# Design review: an antibody Fv against the RGI00347 helical protein

The target was a helical protein from uncultured bacterial DNA, RGI00347, possibly one domain of a longer chain. The starting design was an antibody Fv, a heavy and a light variable domain. Residues are numbered sequentially along each chain as shown.

Target: MELSDVKDKQALSEQLERYSIIADQLADNIQDLGKLEIARDQIKDIETAKSMIYRASRTLSMVAEDLKED

Starting design (heavy, then light): VH: EVQLQQSGPGLVKPSQTLSLTCAISGDSISSSGVTWNWIRQSPSRGLEWLGRTYYKSSWKNDYAVSVKSRITINPDTSKNQFSLQLNSVTPEDTAVYYCARKVDDDDDDEDDDDFGVWGQGTMVTVSS VL: QAVVTQPASVSGSPGQSITISCTGTSSGEGRILYVSWYQQHPGKAPKLIIYEMDKVPSGISYRFSGSKSGNTASLTISGLQAEDEANYYCSSDTKKTSFGGGTKVTVL

The light chain made most of the contacts. Its R31 formed a salt bridge with target E17 and packed on S20 and I21, while Y34 packed on R58. E52 paired with R55, M53 packed on Y54, and D54 paired with K50. Framework K68 reached D24 and D28. D93 paired with R58, and K95 with D66 and E69. From the heavy chain, D104 formed a salt bridge with R58, but K102 sat close to that same arginine, like charge near like.

Structures and binding outcomes alike are computed, not measured: plausible estimates that no experiment has confirmed.

## Trial 1: light chain, M to F at position 53

Re: M to F at light position 53, the variant was predicted to bind the target more tightly, and it became the running best. M53 had packed on target Y54, and F53 did the same. The likely reason is that an aromatic ring suits a tyrosine neighbor at least as well as a flexible thioether. Light E52 also gained a hydrogen bond to S51.

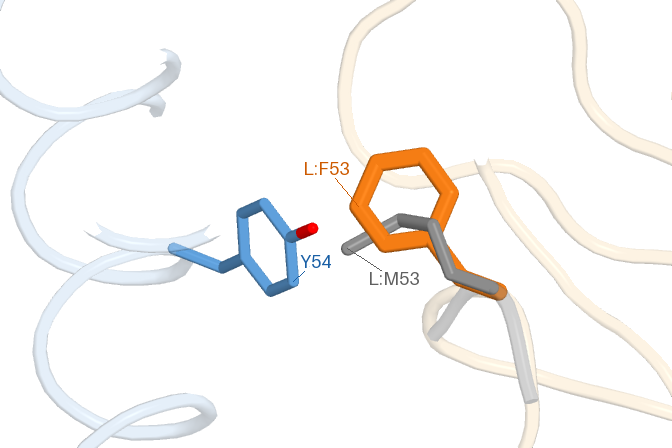
Close-up of M to F at light position 53 beside target Y54, with the old side chain in gray, the new one in orange and the target in blue. In every panel, a dashed line is a polar contact in that particular model; a bond that most other predictions lack is treated as absent in the text.

## Trial 2: light chain, D to L at position 93

The target bound by the D to L variant at light position 93 was predicted to associate as readily as the running best, which stayed in place. D93's salt bridge with R58 disappeared, and L93 made no steady contact of its own. Light L33, however, now packed on R58 and S61, which may have offset the lost charge pairing.

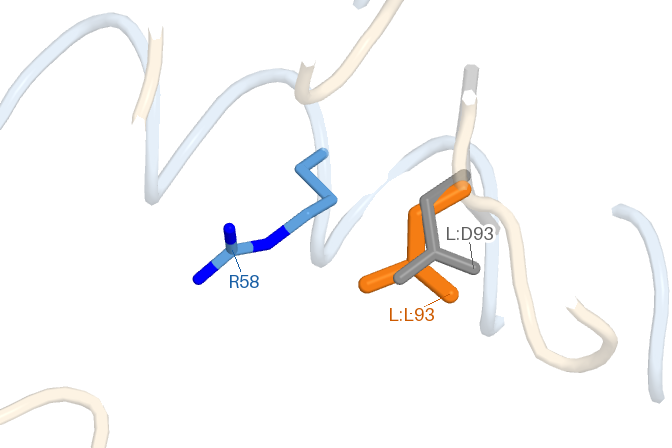
Close-up of D to L at light position 93 beside target R58.

## Trial 3: heavy chain, K to F at position 102; light chain, Y to L at position 34

In silico, this pair of substitutions should raise affinity for the target, and both were carried forward. Heavy K102 had crowded R58 with like charge; F102 made no steady contact, so that clash was gone. Light Y34 had packed on R58 alone, whereas L34 packed on Y54, R55 and R58. Either change could plausibly have helped, and the trial did not separate them.

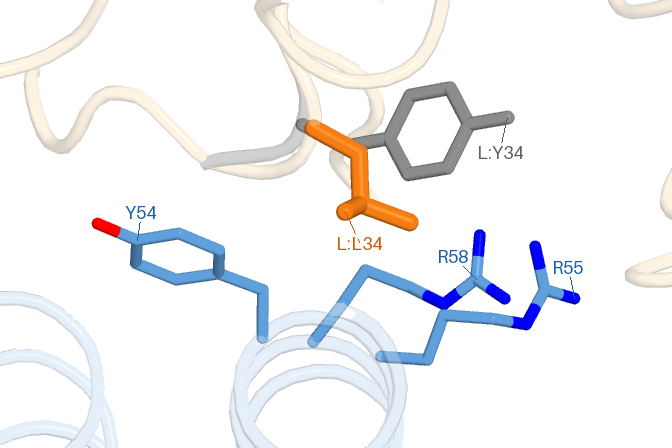
Close-up of Y to L at light position 34 beside target Y54, R55 and R58.

## Trial 4: light chain, L to F at position 34 and K to L at position 95

Together, these substitutions appeared to impair binding in the prediction, and the running best stood. F34 kept the packing of L34 on Y54, R55 and R58. L95 still packed on E65 and D66 but could no longer form K95's salt bridge with D66. That lost charge pairing is the clearer explanation, though the effect of F34 was not isolated.

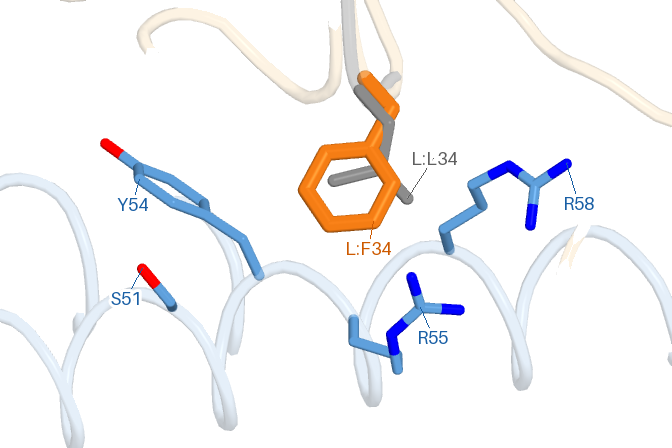
Close-up of L to F at light position 34 beside target S51, Y54, R55 and R58.

## Trial 5: light chain, R to Y at position 31 and L to D at position 34

Re: R to Y at light position 31 with L to D at 34, the variant was predicted to bind far more loosely, and it was dropped. R31 had paired with E17, hydrogen-bonded to S20 and S57, and packed on S20 and I21; L34 had packed on Y54, R55 and R58. The model could not place this variant reliably, so its new contacts cannot be read. Tyrosine cannot replace arginine's positive charge, which may be part of the reason.

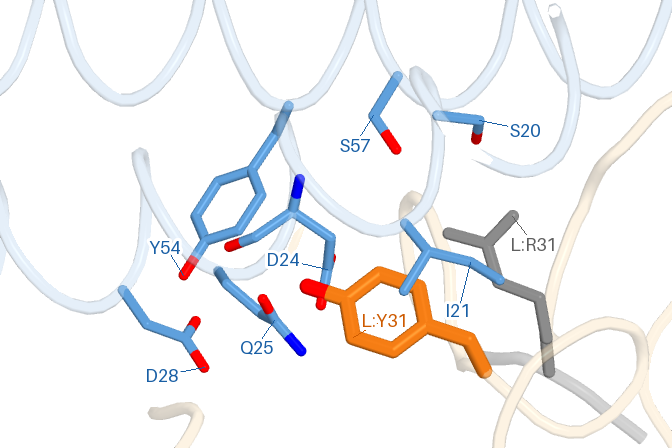
Close-up of R to Y at light position 31, laid onto the earlier design's pose, beside target S20, I21, D24, Q25, D28, Y54 and S57.

## Trial 6: light chain, L to F at position 33 and D to L at position 93

The target bound by this double variant was predicted to associate more readily than the running best, so both substitutions were kept. L33 had packed only on R58; F33 packed on R58, S61 and M62. L93 gave up D93's salt bridge with R58 but packed on that residue and hydrogen-bonded to it through its backbone. The larger ring's wider nonpolar contact probably contributed, though the shares of the two changes are unknown.

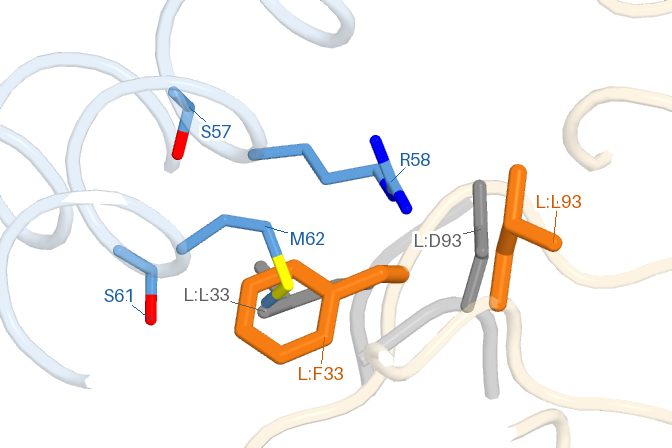
Close-up of L to F at light position 33 and D to L at light position 93 beside target S57, R58, S61 and M62.

## Trial 7: light chain, F to Y at position 53 and K to R at position 95

In silico, this pair should not alter affinity for the target, and the running best was unchanged. Y53 packed on Y54 just as F53 had. R95 kept K95's salt bridge with D66 and its packing on M62, losing only the packing on E65. Both replacements preserved the character of the original side chain, aromatic in one case and basic in the other, which fits the flat result.

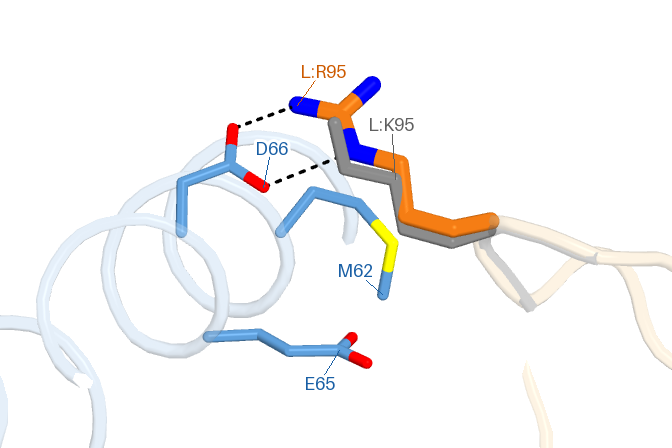
Close-up of K to R at light position 95 beside target M62, E65 and D66.

## Trial 8: heavy chain, D to N at position 108

D to N at heavy position 108 appeared to have no effect on predicted binding, and it was not carried forward. D108 had made only marginal contact with T48, and N108 made none that held. With so little interaction to lose, removing the charge presumably mattered little.

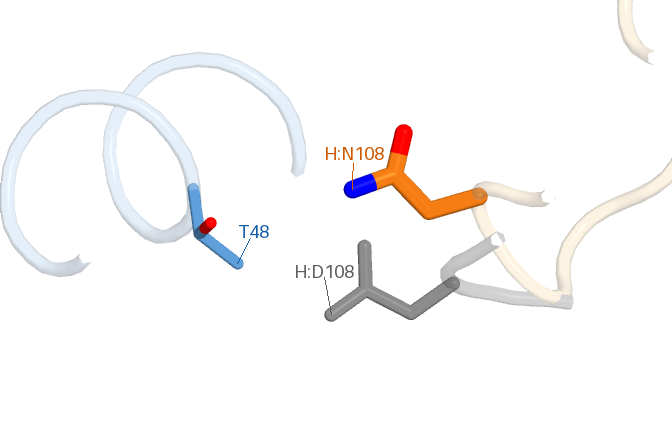
Close-up of D to N at heavy position 108 beside target T48.

## Trial 9: light chain, L to I at position 34 and E to W at position 52

Re: L to I at light position 34 with E to W at 52, the variant was predicted to bind far more loosely, and the running best stayed. I34 kept only a marginal touch on R58, losing L34's packing on Y54 and R55. W52 packed on S51 and R55 but could not form E52's salt bridge with R55. Both losses are plausible causes; neither was tested alone.

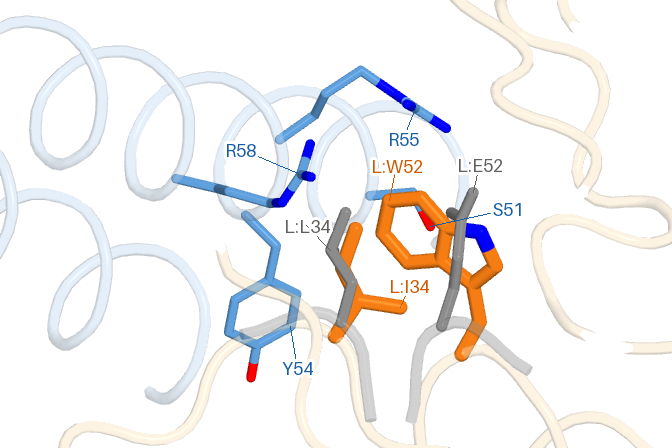
Close-up of L to I at light position 34 and E to W at light position 52 beside target S51, Y54, R55 and R58.

## Trial 10: light chain, R to L at position 31 and F to Y at position 53

The target bound by this variant was predicted to associate far less readily than the running best, which was retained. L31 still packed on I21 but lost R31's salt bridge with E17 and its hydrogen bonds to S20 and S57. Y53 packed on Y54 as before. The loss of arginine's charge and polarity is therefore the likelier cause.

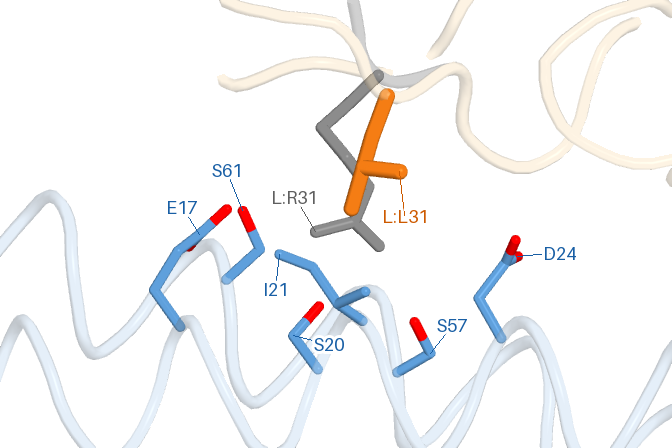
Close-up of R to L at light position 31 beside target E17, S20, I21, D24, S57 and S61.

## Trial 11: heavy chain, D to N at position 104; light chain, R to D at position 31

In silico, this pair should lower affinity for the target by a large margin, and it was rejected. Neither D104 nor N104 made steady contact. At light position 31, the salt bridge with E17 gave way to an aspartate close to that same glutamate. Repulsion between the two acids probably drove the result.

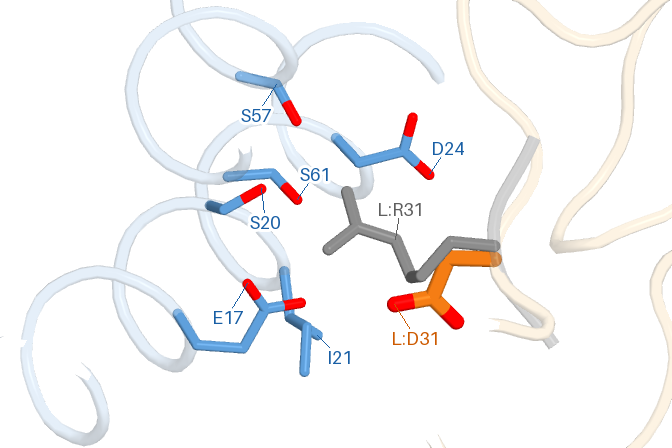
Close-up of R to D at light position 31 beside target E17, S20, I21, D24, S57 and S61.

## Trial 12: heavy chain, D to E at position 104; light chain, L to W at position 34

Together, these substitutions appeared to impair predicted binding severely, and the running best held. Heavy E104 gained a salt bridge with R58, where D104 had made no steady contact. Light W34 packed on R55 and R58 but lost Y54, and nearby F33 lost M62. The bulk of tryptophan may have disturbed the packing there, at a cost the new salt bridge did not cover.

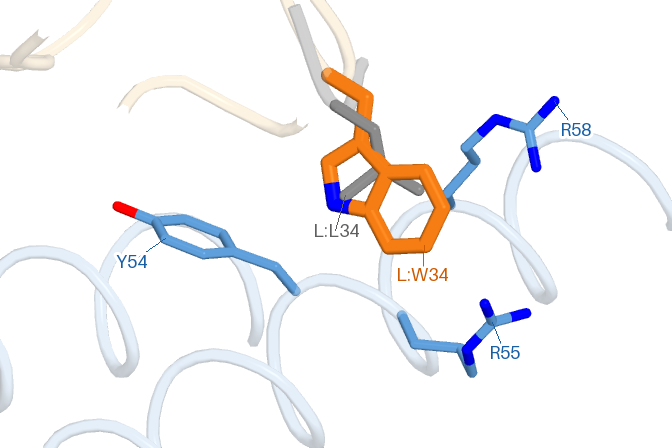
Close-up of L to W at light position 34 beside target Y54, R55 and R58.

## Trial 13: light chain, F to Q at position 53 and L to E at position 93

Re: F to Q at light position 53 with L to E at 93, the variant was predicted to bind more loosely, and it was set aside. Q53 still packed on Y54, but without an aromatic ring. E93 hardly touched R58, losing L93's packing and backbone hydrogen bond. Heavy D104 gained salt bridges with R55 and R58, yet these did not compensate. The contacts do not show which substitution cost more.

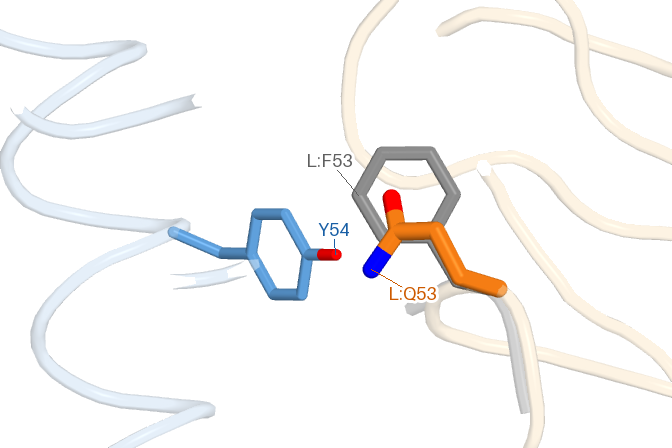
Close-up of F to Q at light position 53 beside target Y54.

## Trial 14: heavy chain, D to E at position 106; light chain, R to K at position 31

The target bound by this variant was predicted to associate less readily than the running best, which stayed. Light K31 kept the salt bridge with E17 but lost R31's hydrogen bonds to S20 and S57 and its packing on I21. Heavy E106 made only marginal contact with R55, where D106 had formed a salt bridge. Either loss could account for the decline.

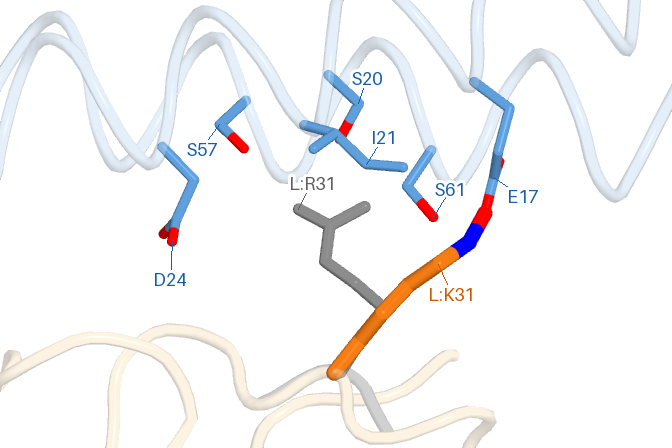
Close-up of R to K at light position 31 beside target E17, S20, I21, D24, S57 and S61.

## Trial 15: light chain, L to P at position 34 and L to R at position 93

In silico, this pair should lower affinity for the target by a wide margin, and neither substitution was kept. P34 packed only on R58, losing Y54 and R55. R93 still packed on R58 but set like charge against it and lost the backbone hydrogen bond. Shrunken packing and repulsion are both reasonable explanations.

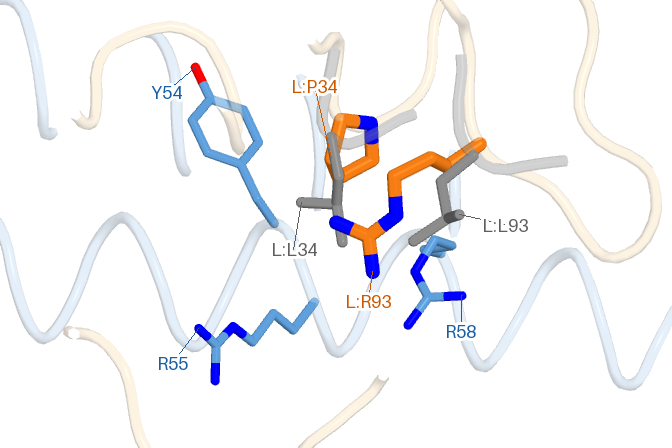
Close-up of L to P at light position 34 and L to R at light position 93 beside target Y54, R55 and R58.

## Trial 16: light chain, D to P at position 54 and K to H at position 95

Together, these substitutions appeared to impair predicted binding strongly, and they were not adopted. P54 could not form D54's salt bridge with K50. H95 packed on M62 but lost K95's salt bridge with D66. Two charge pairings went at once, the probable reason for the drop, though their shares are unknown.

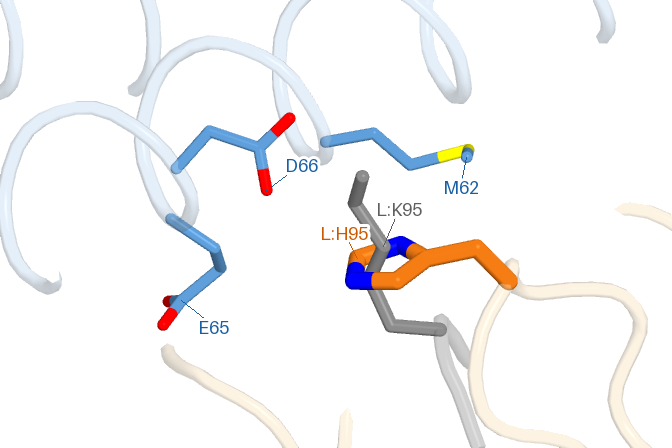
Close-up of K to H at light position 95 beside target M62, E65 and D66.

## The overall best design

The variant from trial 6 remained the best. It carried K to F at position 102 in the heavy chain, and L to F at 33, Y to L at 34, M to F at 53 and D to L at 93 in the light chain. It was predicted to bind far better than the starting design, through a confidently modelled interface.

Final design (heavy, then light): VH: EVQLQQSGPGLVKPSQTLSLTCAISGDSISSSGVTWNWIRQSPSRGLEWLGRTYYKSSWKNDYAVSVKSRITINPDTSKNQFSLQLNSVTPEDTAVYYCARFVDDDDDDEDDDDFGVWGQGTMVTVSS VL: QAVVTQPASVSGSPGQSITISCTGTSSGEGRIFLVSWYQQHPGKAPKLIIYEFDKVPSGISYRFSGSKSGNTASLTISGLQAEDEANYYCSSLTKKTSFGGGTKVTVL

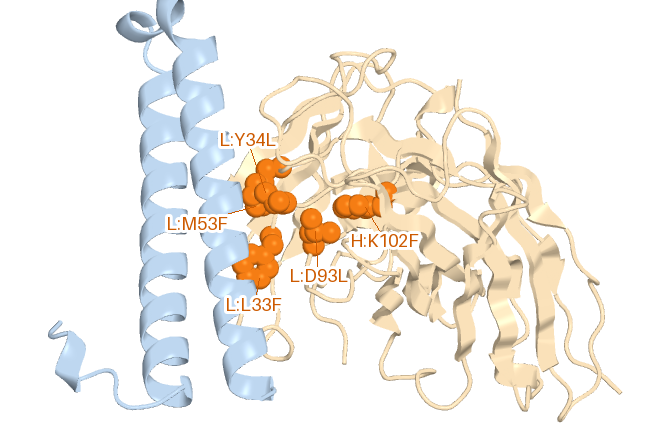
The whole final complex, with the target in pale blue, the binder in pale orange and the side chains that differ from the start as orange spheres.

## What this target wants from a binder

The predictions favor a light chain that packs nonpolar side chains around Y54, R58 and M62 and rings them with matched charges. Position 31 is best left as arginine: tyrosine, leucine, aspartate and lysine all came out worse, each alongside another substitution. Lysine kept the charge but not the hydrogen bonds, so both seem to matter.

Position 34 favored leucine. Phenylalanine, aspartate, isoleucine, tryptophan and proline all appeared in losing pairs, so this spot looks demanding about shape as well as polarity. Phenylalanine at 33 came in with a winning pair and reached M62. At 53 an aromatic is the safest choice: phenylalanine improved on methionine by itself, tyrosine looked equivalent in one pair, and glutamine was part of a weaker one.

Position 95 wants a long basic side chain facing D66. Arginine was tolerated, while leucine and histidine featured in losing pairs. Position 93 tolerated leucine in place of aspartate, so an acid facing R58 is not essential there; arginine risks repulsion.

Acids at light 52 and 54 and heavy 106 appear worth keeping for R55 and K50, though each was changed only with a partner. Light K68, facing D24 and D28, was never varied. Above all, the predictions advise against placing like charge beside E17 or R58, and against trading an established salt bridge for packing alone, unless new contacts make up the loss.